The target was the DZIP3-like HEPN domain-containing protein from Mytilus.

Target sequence: MAEGSSTESLFPTSSRTNFVRLGLVAEKELPNLLREILLKKEPPDLLEDHLHKNNFLTRIFNEREWEIIKNASTNQYSDFDIPLMYKIIRNLKLVHAPAGEWHNKIPPVGCDTGVGDDVQRIRWIWNDIIYMYRENVNLTDAELQNYFSFLHDIARRLEHFLEKPKQLVQIFKTIQTCQIDQEMEQRCLSWLKDLNESEKALNTGDVHRDYTGINNLEEPADLNLAEEAR

Starting nanobody (VHH), numbered sequentially along the chain: EVQLQASGGGLVQAGGSLRLSCAASGSDSYILAMAWYRQSPGKERELVAKSFFLATKYADSVKGRFTISNDAAKNTVDLQMNSLKPEDTAVYYCNALLGYEDPVDEEPGDVWGQGTQVTVSS

A model of the two together, with the target as the first chain:
């Protein structure tokens, strides 16, 4: 009854399993969704040239990101992460912007069903997974179901956009219900831990600026570049 | 930059209820999470509740009594406080965790609202 912090390791067993399911989504499946959108809308061998045609676009990517961008034609975006693909999709206007715009202060919920809305949802869900893990959230079964409800709807809509019927939704259904063994759990939780530690190591100041949204006392840029790029 | 305006504090008898509201306005930064913290005299500021996109976190001392909720249309986060106890007396602060913006060399940061006093009398 008194299950609190006094007798427990880092997470309750059910919360750990719930994080493993979302971790698998964040590690592989969400990036794959953005990668498929990117592949459909932006030929990899044209990416670098398209980005260099605008001085603004050349400045929004750092040196590490440019090294990854240069490999796009070689590896078909296989080493691109969510923050990089999101930034490219948004700034090259590869899809119509979300109904609430790219800089909406609250994540898109409800009936907006454009591809841009789903790109925005993918970015937010990816951030949430990382941030909730970092914050030791006790992720309930009901909350897990809510995340998968959004993921199922996103996948269904993207099957139509990407012309891949019945391929994407089943992946998320499988992750939601599959047996999670100890090896899978350990690998996924280690990945979440390593990602959060790696993001901290890249920080200037006291907190890494990453796309999980975990931050520090450094002030963010107050610039609405995505609205101008629309 | 994002600005947070907190309201709804006051004096209430033990067992009563209050609803705090925090409105976000200002810059184009997006908000990844919103939270309420509180600080009693002589103590450090502590988390009361934090709202993520589809999940929440509560301090053990308020679980079951307090409910955090978002209203995306109004860009607000509310804290419904029920069954208030004298130990809930504190200054309550809302907080927003900002996400990355372009250009990405700027770090996301916490933004804090002004505190609002909640006093629970016995």
């Amino acid at each position: 009854m008194a299950e609190g912090s006094s007798t427990e390791s880092l997470f309750p067993t059910s919360s750990r399993t719930n994080f493993v399911r979302l971790g698998l989504v964040a590690e592989k499946e969400l990036p794959n969704l953005l990668r498929e959108i990117l592949l459909k809308k932006e030929p990899p061998d044209l990416l670098e040239d398209h980005l260099h045609k605008n001085n603004f676009l050349t400045r929004i990517f750092n040196e590490r990101e440019w090294e990854i961008i240069k490999n796009a034609s070689t590896n078909q975006y296989s080493d691109f992460d969510i923050p990089l693909m999101y930034k490219i999709i948004r700034n090259l206007k590869l899809v119509h912007a979300p109904a609430g715009e790219w800089h909406n202060k609250i994540p898109p919920v409800g009936c907006d069903t454009g591809v841009g809305d789903d790109v925005q949802r993918i970015r937010w869900i990816w951030n949430d997974i990382i941030y909730m893990y970092r914050e030791n959230v006790n992720l309930t079964d009901a909350e897990l179901q809510n995340y998968f409800s959004f993921l199922h709807d996103i996948a269904r809509r993207l099957e139509h956009f990407l012309e891949k019927p019945k391929q994407l939704v089943q992946i998320f259904k499988t992750i939601q219900t599959c047996q999670i063994d100890q090896e899978m759990e350990q690998r996924c939780l280690s990945w979440l831990k390593d990602l959060n530690e790696s993001e901290k190591a890249l920080n200037t100041g006291d907190v890494h600026r990453d796309y999980t949204g975990i931050n520090n006392l450094e002030e963010p840029a107050d610039l609405n570049l995505a609205e101008e790029a629309r | 930059e994002v600005q947070l305006q907190a309201s709804g504090g006051g004096l209430v008898q033990a067992g009563g209820s209050l609803r705090l509201s925090c409105a976000a306005s200002g810059s184009d930064s997006y908000i990844l999470a919103m939270a309420w913290y509180r600080q009693s005299p002589g103590k450090e500021r502590e988390l009361v509740a934090k709202s993520f996109f589809l999940a929440t976190k509560y301090a053990d001392s308020v679980k079951g009594r307090f409910t955090i909720s978002n209203d995306a249309a109004k860009n607000t986060v509310d804290l419904q406080m029920n069954s208030l106890k004298p130990e809930d007396t504190a200054v309550y602060y809302c907080n927003a965790l900002l996400g990355y913006e372009d250009p990405v060399d700027e770090e996301p940061g916490d933004v804090w609202g002004q505190g609002t006093q909640v006093t629970v009398s016995s």

All structures and binding effects were computed, and none was tested by experiment.

The first candidate carried F52L in the binder's CDR2, where Phe52 lay against target Tyr131, Met132, Glu135 and Val137. The edit left a binder predicted to be about equally good, so the starting design remained the incumbent. Leu52 touched target Asp128, Tyr131 and Met132, and binder Lys50 lost its salt bridge to target Glu135. Leucine probably preserved enough hydrophobic contact to stand in for the ring.

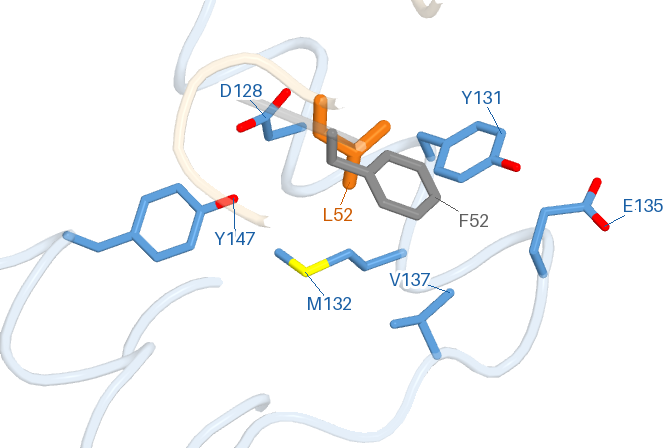
F52L near target Tyr131, Met132 and Glu135, with the old side chain gray, the new one orange and target residues blue. In every panel, a dashed line is a polar contact in that particular model; the text goes by what most predictions agree on, which may be fewer bonds.

F53W enlarged the neighboring ring, which touched target Pro107, Val109, Ile125 and Phe150. This variant was predicted to engage the target more strongly than the incumbent did, and replaced it. Trp53 gave up target Val109 but added Arg121 and Trp124, keeping its backbone hydrogen bond to Asp128. The larger indole likely filled this mostly hydrophobic site better.

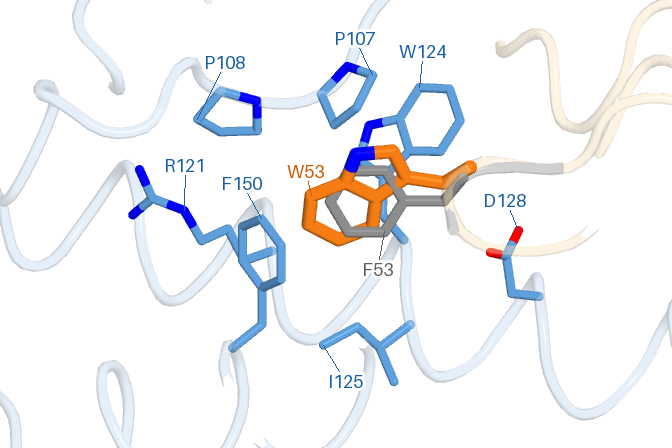
F53W among target Pro107, Arg121, Trp124, Ile125 and Phe150.

D28L changed a CDR1 aspartate that only grazed target His103. With D28L, the modeled hold on the target loosened, and the edit was dropped. Leu28 merely brushed target His103 and Lys105, so a hydrophobic side chain was probably left exposed where a charged one had been comfortable.

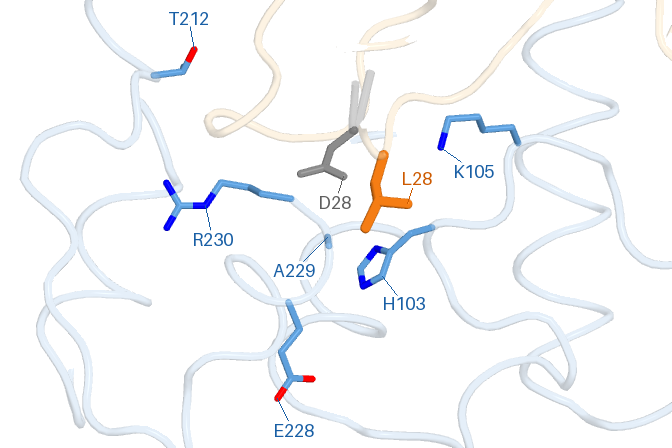
D28L with target His103 and Lys105.

P108V replaced a CDR3 proline that had no consistent partner on the target. It left the nanobody a stronger predicted binder and was carried forward. The backbone of Val108 formed a hydrogen bond with target Asn203. Removing the proline ring frees a backbone amide and relaxes the loop's geometry, either of which could have allowed that bond.

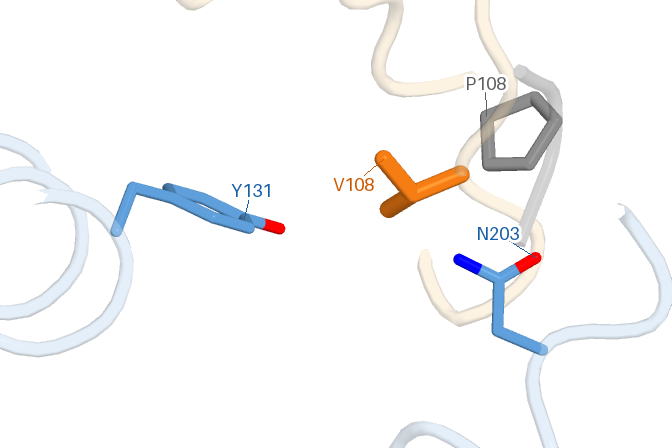
P108V with target Tyr131 and Asn203.

F52I returned to the phenylalanine lying on target Tyr131, Met132, Glu135 and Val137. The variant was computed to engage the target far less strongly than the incumbent, and was discarded. Ile52 reached target Asp128, Tyr131 and Met132, just as leucine had, so these contacts did not explain the difference. Branching next to the backbone may have fitted poorly here.

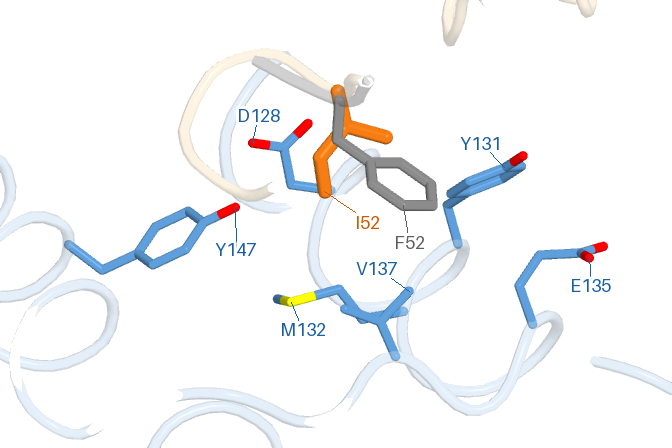
F52I near target Asp128, Tyr131 and Met132.

Y30W altered a CDR1 tyrosine that touched target Trp102 and His103 and hydrogen-bonded to the Trp102 backbone. With Y30W, the predicted hold tightened, giving a new incumbent. In a shifted pose, Trp30 met target Tyr86, Lys105, Arg123 and Trp124. A broad indole plausibly suited this mix of aromatic rings and long cationic side chains.

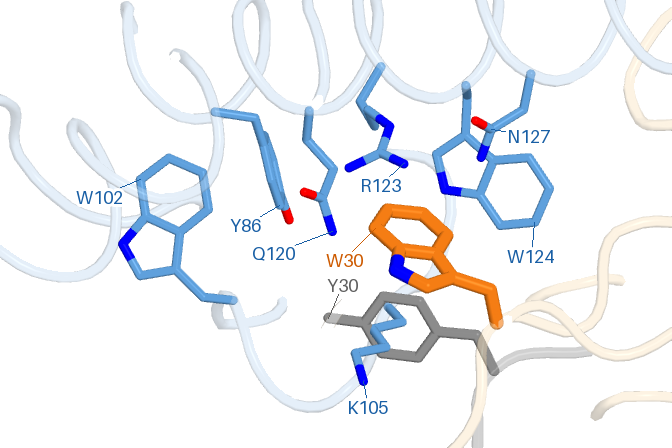
Y30W among target Tyr86, Trp102, Lys105, Arg123 and Trp124.

K57S shortened a CDR2 lysine that hydrogen-bonded to the backbone of target Glu135 and rested on Val137. The edit left a weaker binder in the model and was not kept. Ser57 retained only target Val137, probably being too short to reach Glu135 as well.

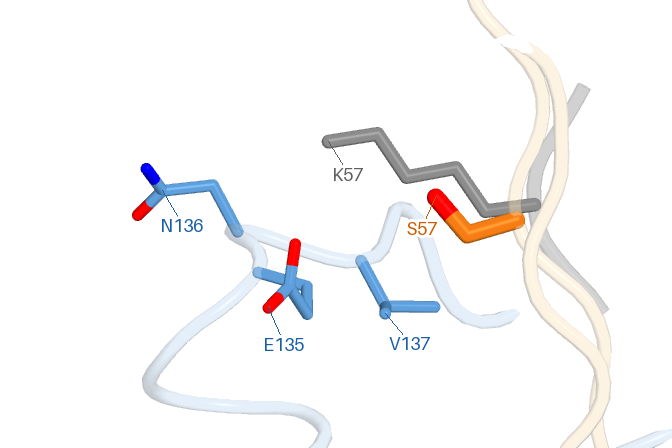
K57S beside target Glu135, Asn136 and Val137.

W53D replaced the tryptophan nestled among target Pro107, Arg121, Trp124, Ile125 and Phe150. This variant was predicted to engage the target far less strongly than the incumbent, so Trp53 stayed. The complex could not be modeled reliably enough to assign new contacts. A small carboxylate would presumably leave the hydrophobic site unfilled while bringing negative charge near target Asp128.

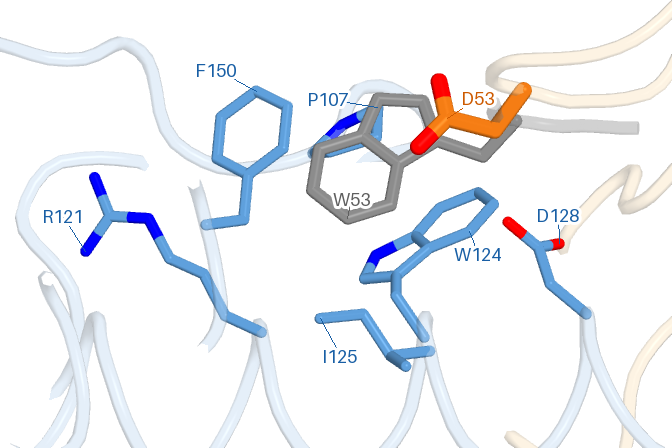
W53D with target Pro107, Trp124, Ile125, Asp128 and Phe150.

The next candidate combined I31Y+L32F+A55V+P103A. Binder Ile31 had grazed target Trp124, Leu32 had touched target Asn127 and Tyr131, Ala55 target Met132 and Tyr147, and Pro103 target Lys87. With these edits, the computed hold loosened greatly, and none was retained. Tyr31 remained marginal, Phe32 left target Tyr131 for Arg123 and Trp124, Val55 added target Glu143, and Ala103 had no lasting contact. Binder Thr56 also lost its backbone hydrogen bond to target Glu143. Added bulk may have displaced the loops, but no single edit could be blamed.

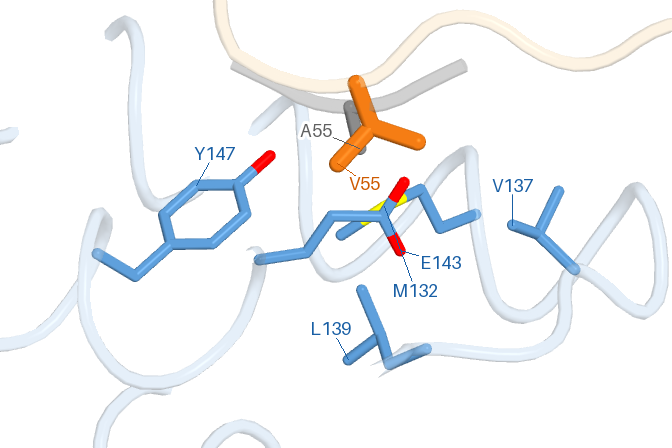
A55V, one of the combined edits, near target Met132, Glu143 and Tyr147.

A55T changed only the CDR2 alanine set against target Met132 and Tyr147. It left a much weaker predicted binder and was dropped. Thr55 touched target Met132 and Glu143 but no longer Tyr147. The site seemed to have little tolerance for a larger, branched and partly polar side chain.

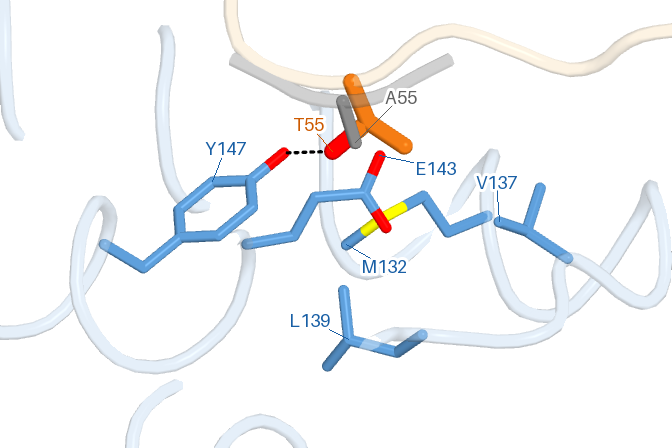
A55T near target Met132, Glu143 and Tyr147.

P103W replaced the CDR3 proline resting on target Lys87. In the model, the variant engaged the target less strongly than the incumbent, which stood. Trp103 contacted target Ile214 instead. That exchange perhaps failed to make up for the Lys87 contact or for the proline's restraint on the loop.

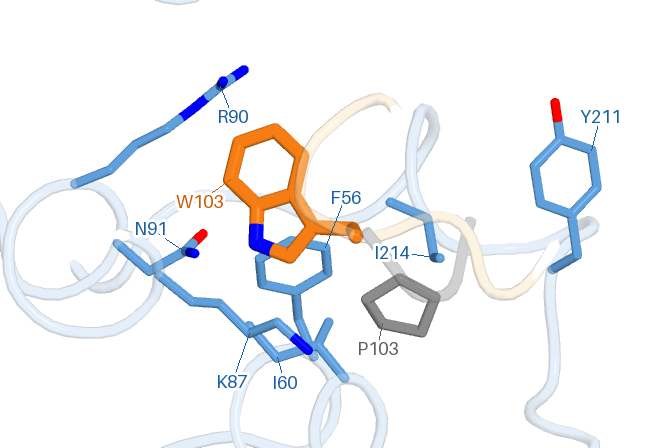
P103W with target Ile60, Lys87 and Ile214.

L97W enlarged a CDR3 leucine that lay on target Tyr131. With L97W, the predicted hold loosened sharply, so leucine was retained. Trp97 still touched only Tyr131, while the pose moved and binder Asp28 and Leu54 lost backbone hydrogen bonds to target Lys105 and Asp128, respectively. The extra bulk may have pushed the other loops out of position.

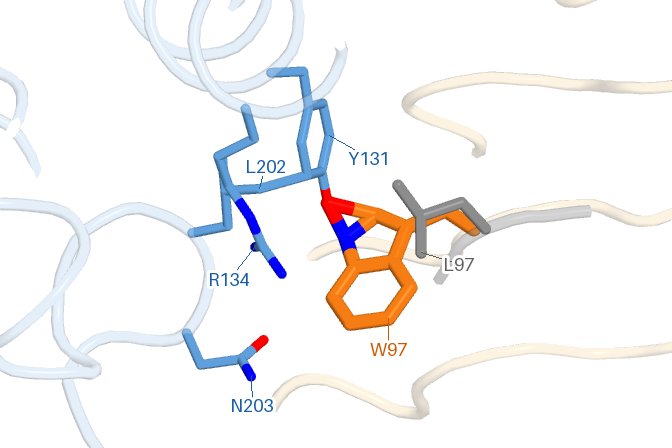
L97W near target Tyr131, Arg134 and Asn203.

W53Y+K57R+D102R+V104G altered the tryptophan in the target's Trp124 and Phe150 site, the lysine bonded to target Glu135, and two CDR3 residues without stable contacts. The set left a weaker computed binder and was discarded. Tyr53 lost target Arg121 and Phe150, and Gly104 made only faint contacts. Arg57 formed a salt bridge with target Glu143, as did Arg102 with target Glu65 and Asp81. Lost packing may have outweighed the new charge pairs, although the edits were not separated.

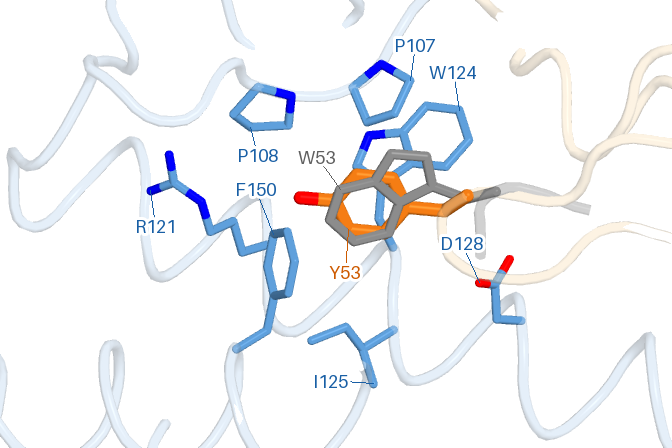
W53Y, one of the combined edits, among target Arg121, Trp124, Ile125 and Phe150.

F52Y added a hydroxyl to the ring touching target Tyr131, Met132, Glu135 and Val137. The variant was predicted to engage the target far less strongly than the incumbent, and was set aside. Tyr52 kept the same partners, which left the result unexplained. One possibility was the cost of burying a hydroxyl without a hydrogen bond.

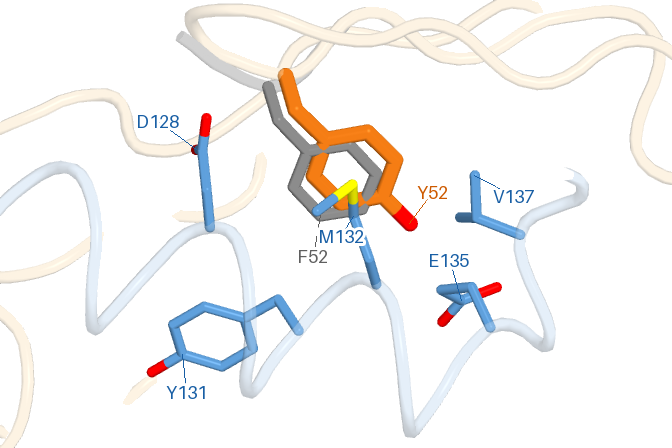
F52Y near target Tyr131, Met132, Glu135 and Val137.

K57I+D102R+V104P+D105N changed the lysine contacting target Glu135 and Val137, along with a CDR3 stretch where Asp102 and Val104 had no regular partners and Asp105 skimmed target His208. With these edits, the modeled hold tightened, and the candidate became the incumbent. Ile57 lay against target Glu135 and Val137, while Arg102 only brushed target Asp210, Tyr211 and Thr212. Pro104 settled on target Ile60, Phe61 and Asn62 and made a backbone hydrogen bond to Lys87. Binder Asn105 hydrogen-bonded to target Asn62. A better-seated CDR3 was a plausible cause, but the gain could be assigned only to the whole set.

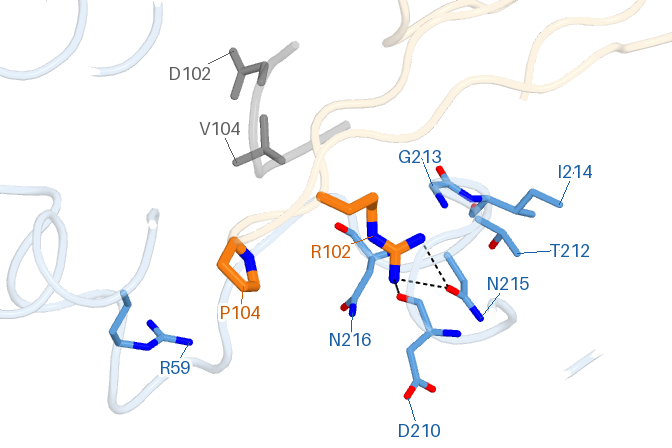
V104P and D102R near target Arg59, Asp210 and Thr212, with the unedited binder superposed on the candidate's pose.

E101Y replaced a CDR3 glutamate that formed a salt bridge with target Arg90. It left an about equally good binder by prediction, and the incumbent stayed. Tyr101 touched target Lys87 and Ile214, and its backbone hydrogen-bonded to that of Ile214. These contacts may have roughly offset the lost charge pair.

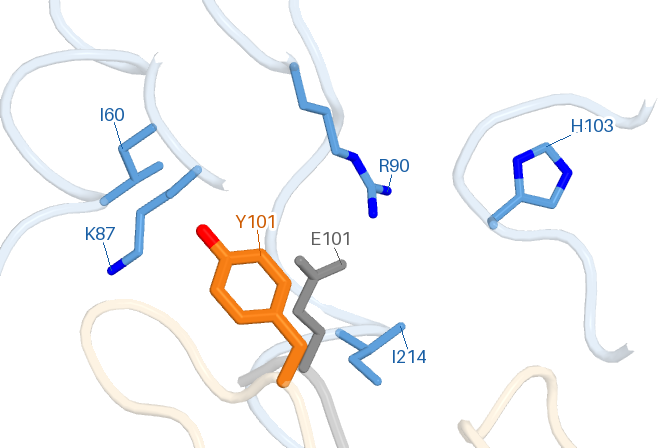
E101Y with target Lys87, Arg90 and Ile214.

R102K exchanged the arginine lightly touching target Asp210, Tyr211 and Thr212. The variant was expected to engage the target about as strongly as the incumbent did, and was not adopted. Lys102 only grazed target Arg209, suggesting that neither cation contributed much at this edge of the interface.

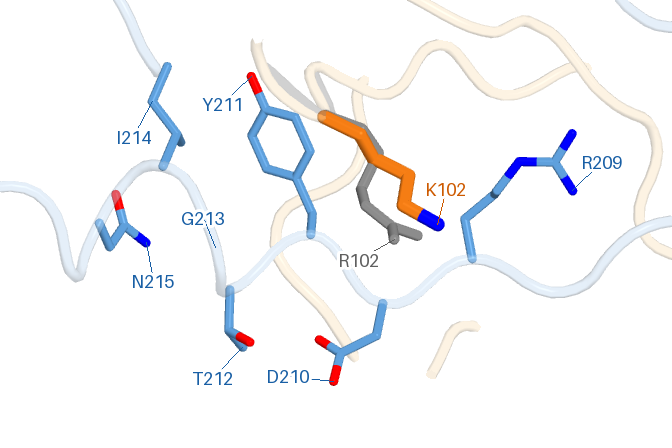
R102K near target Arg209, Asp210, Tyr211 and Thr212.

The best design overall carried Y30W+F53W+K57I+D102R+V104P+D105N+P108V. It was predicted to bind far better than the starting nanobody, and its interface was modeled with confidence.

Final sequence: EVQLQASGGGLVQAGGSLRLSCAASGSDSWILAMAWYRQSPGKERELVAKSFWLATIYADSVKGRFTISNDAAKNTVDLQMNSLKPEDTAVYYCNALLGYERPPNEEVGDVWGQGTQVTVSS

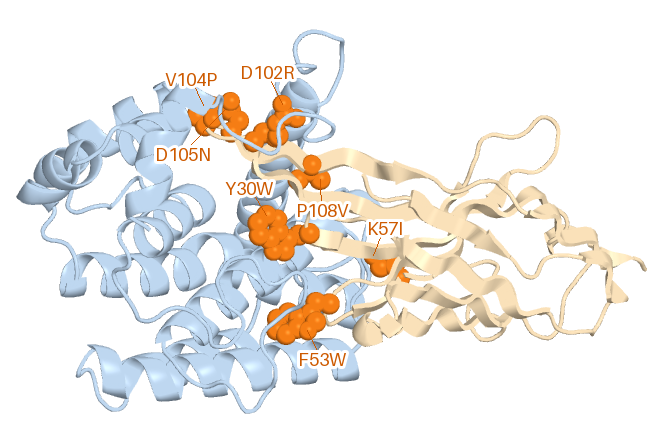
The whole final complex, with the target pale blue, the binder pale orange and side chains that differ from the start as orange spheres.

Against this target, the predictions favored a closely fitted, hydrophobic CDR2. Binder position 53 did best as tryptophan, spanning target Pro107, Arg121, Trp124, Ile125 and Phe150. Position 52 took phenylalanine or leucine against target Tyr131 and Met132, position 55 favored a small alanine, and position 57 appeared to need enough reach for both target Glu135 and Val137. Backbone hydrogen bonds tied binder Trp53 and Leu54 to target Asp128, and binder Thr56 to target Glu143.

Around that core, the models favored tryptophan at binder position 30 near target Lys105, leucine at 97 on target Tyr131, and valine over proline at 108 beside target Asn203. They also favored keeping binder Pro103 and, as part of a combined change, placing Pro104 and Asn105 against the target's Ile60 to Asn62 stretch. Positions 101 and 102 tolerated tyrosine and lysine, respectively. The edits to avoid, by prediction, were above all aspartate at 53, isoleucine or tyrosine at 52, threonine at 55 and tryptophan at 97, followed by leucine at 28, serine at 57 and tryptophan at 103.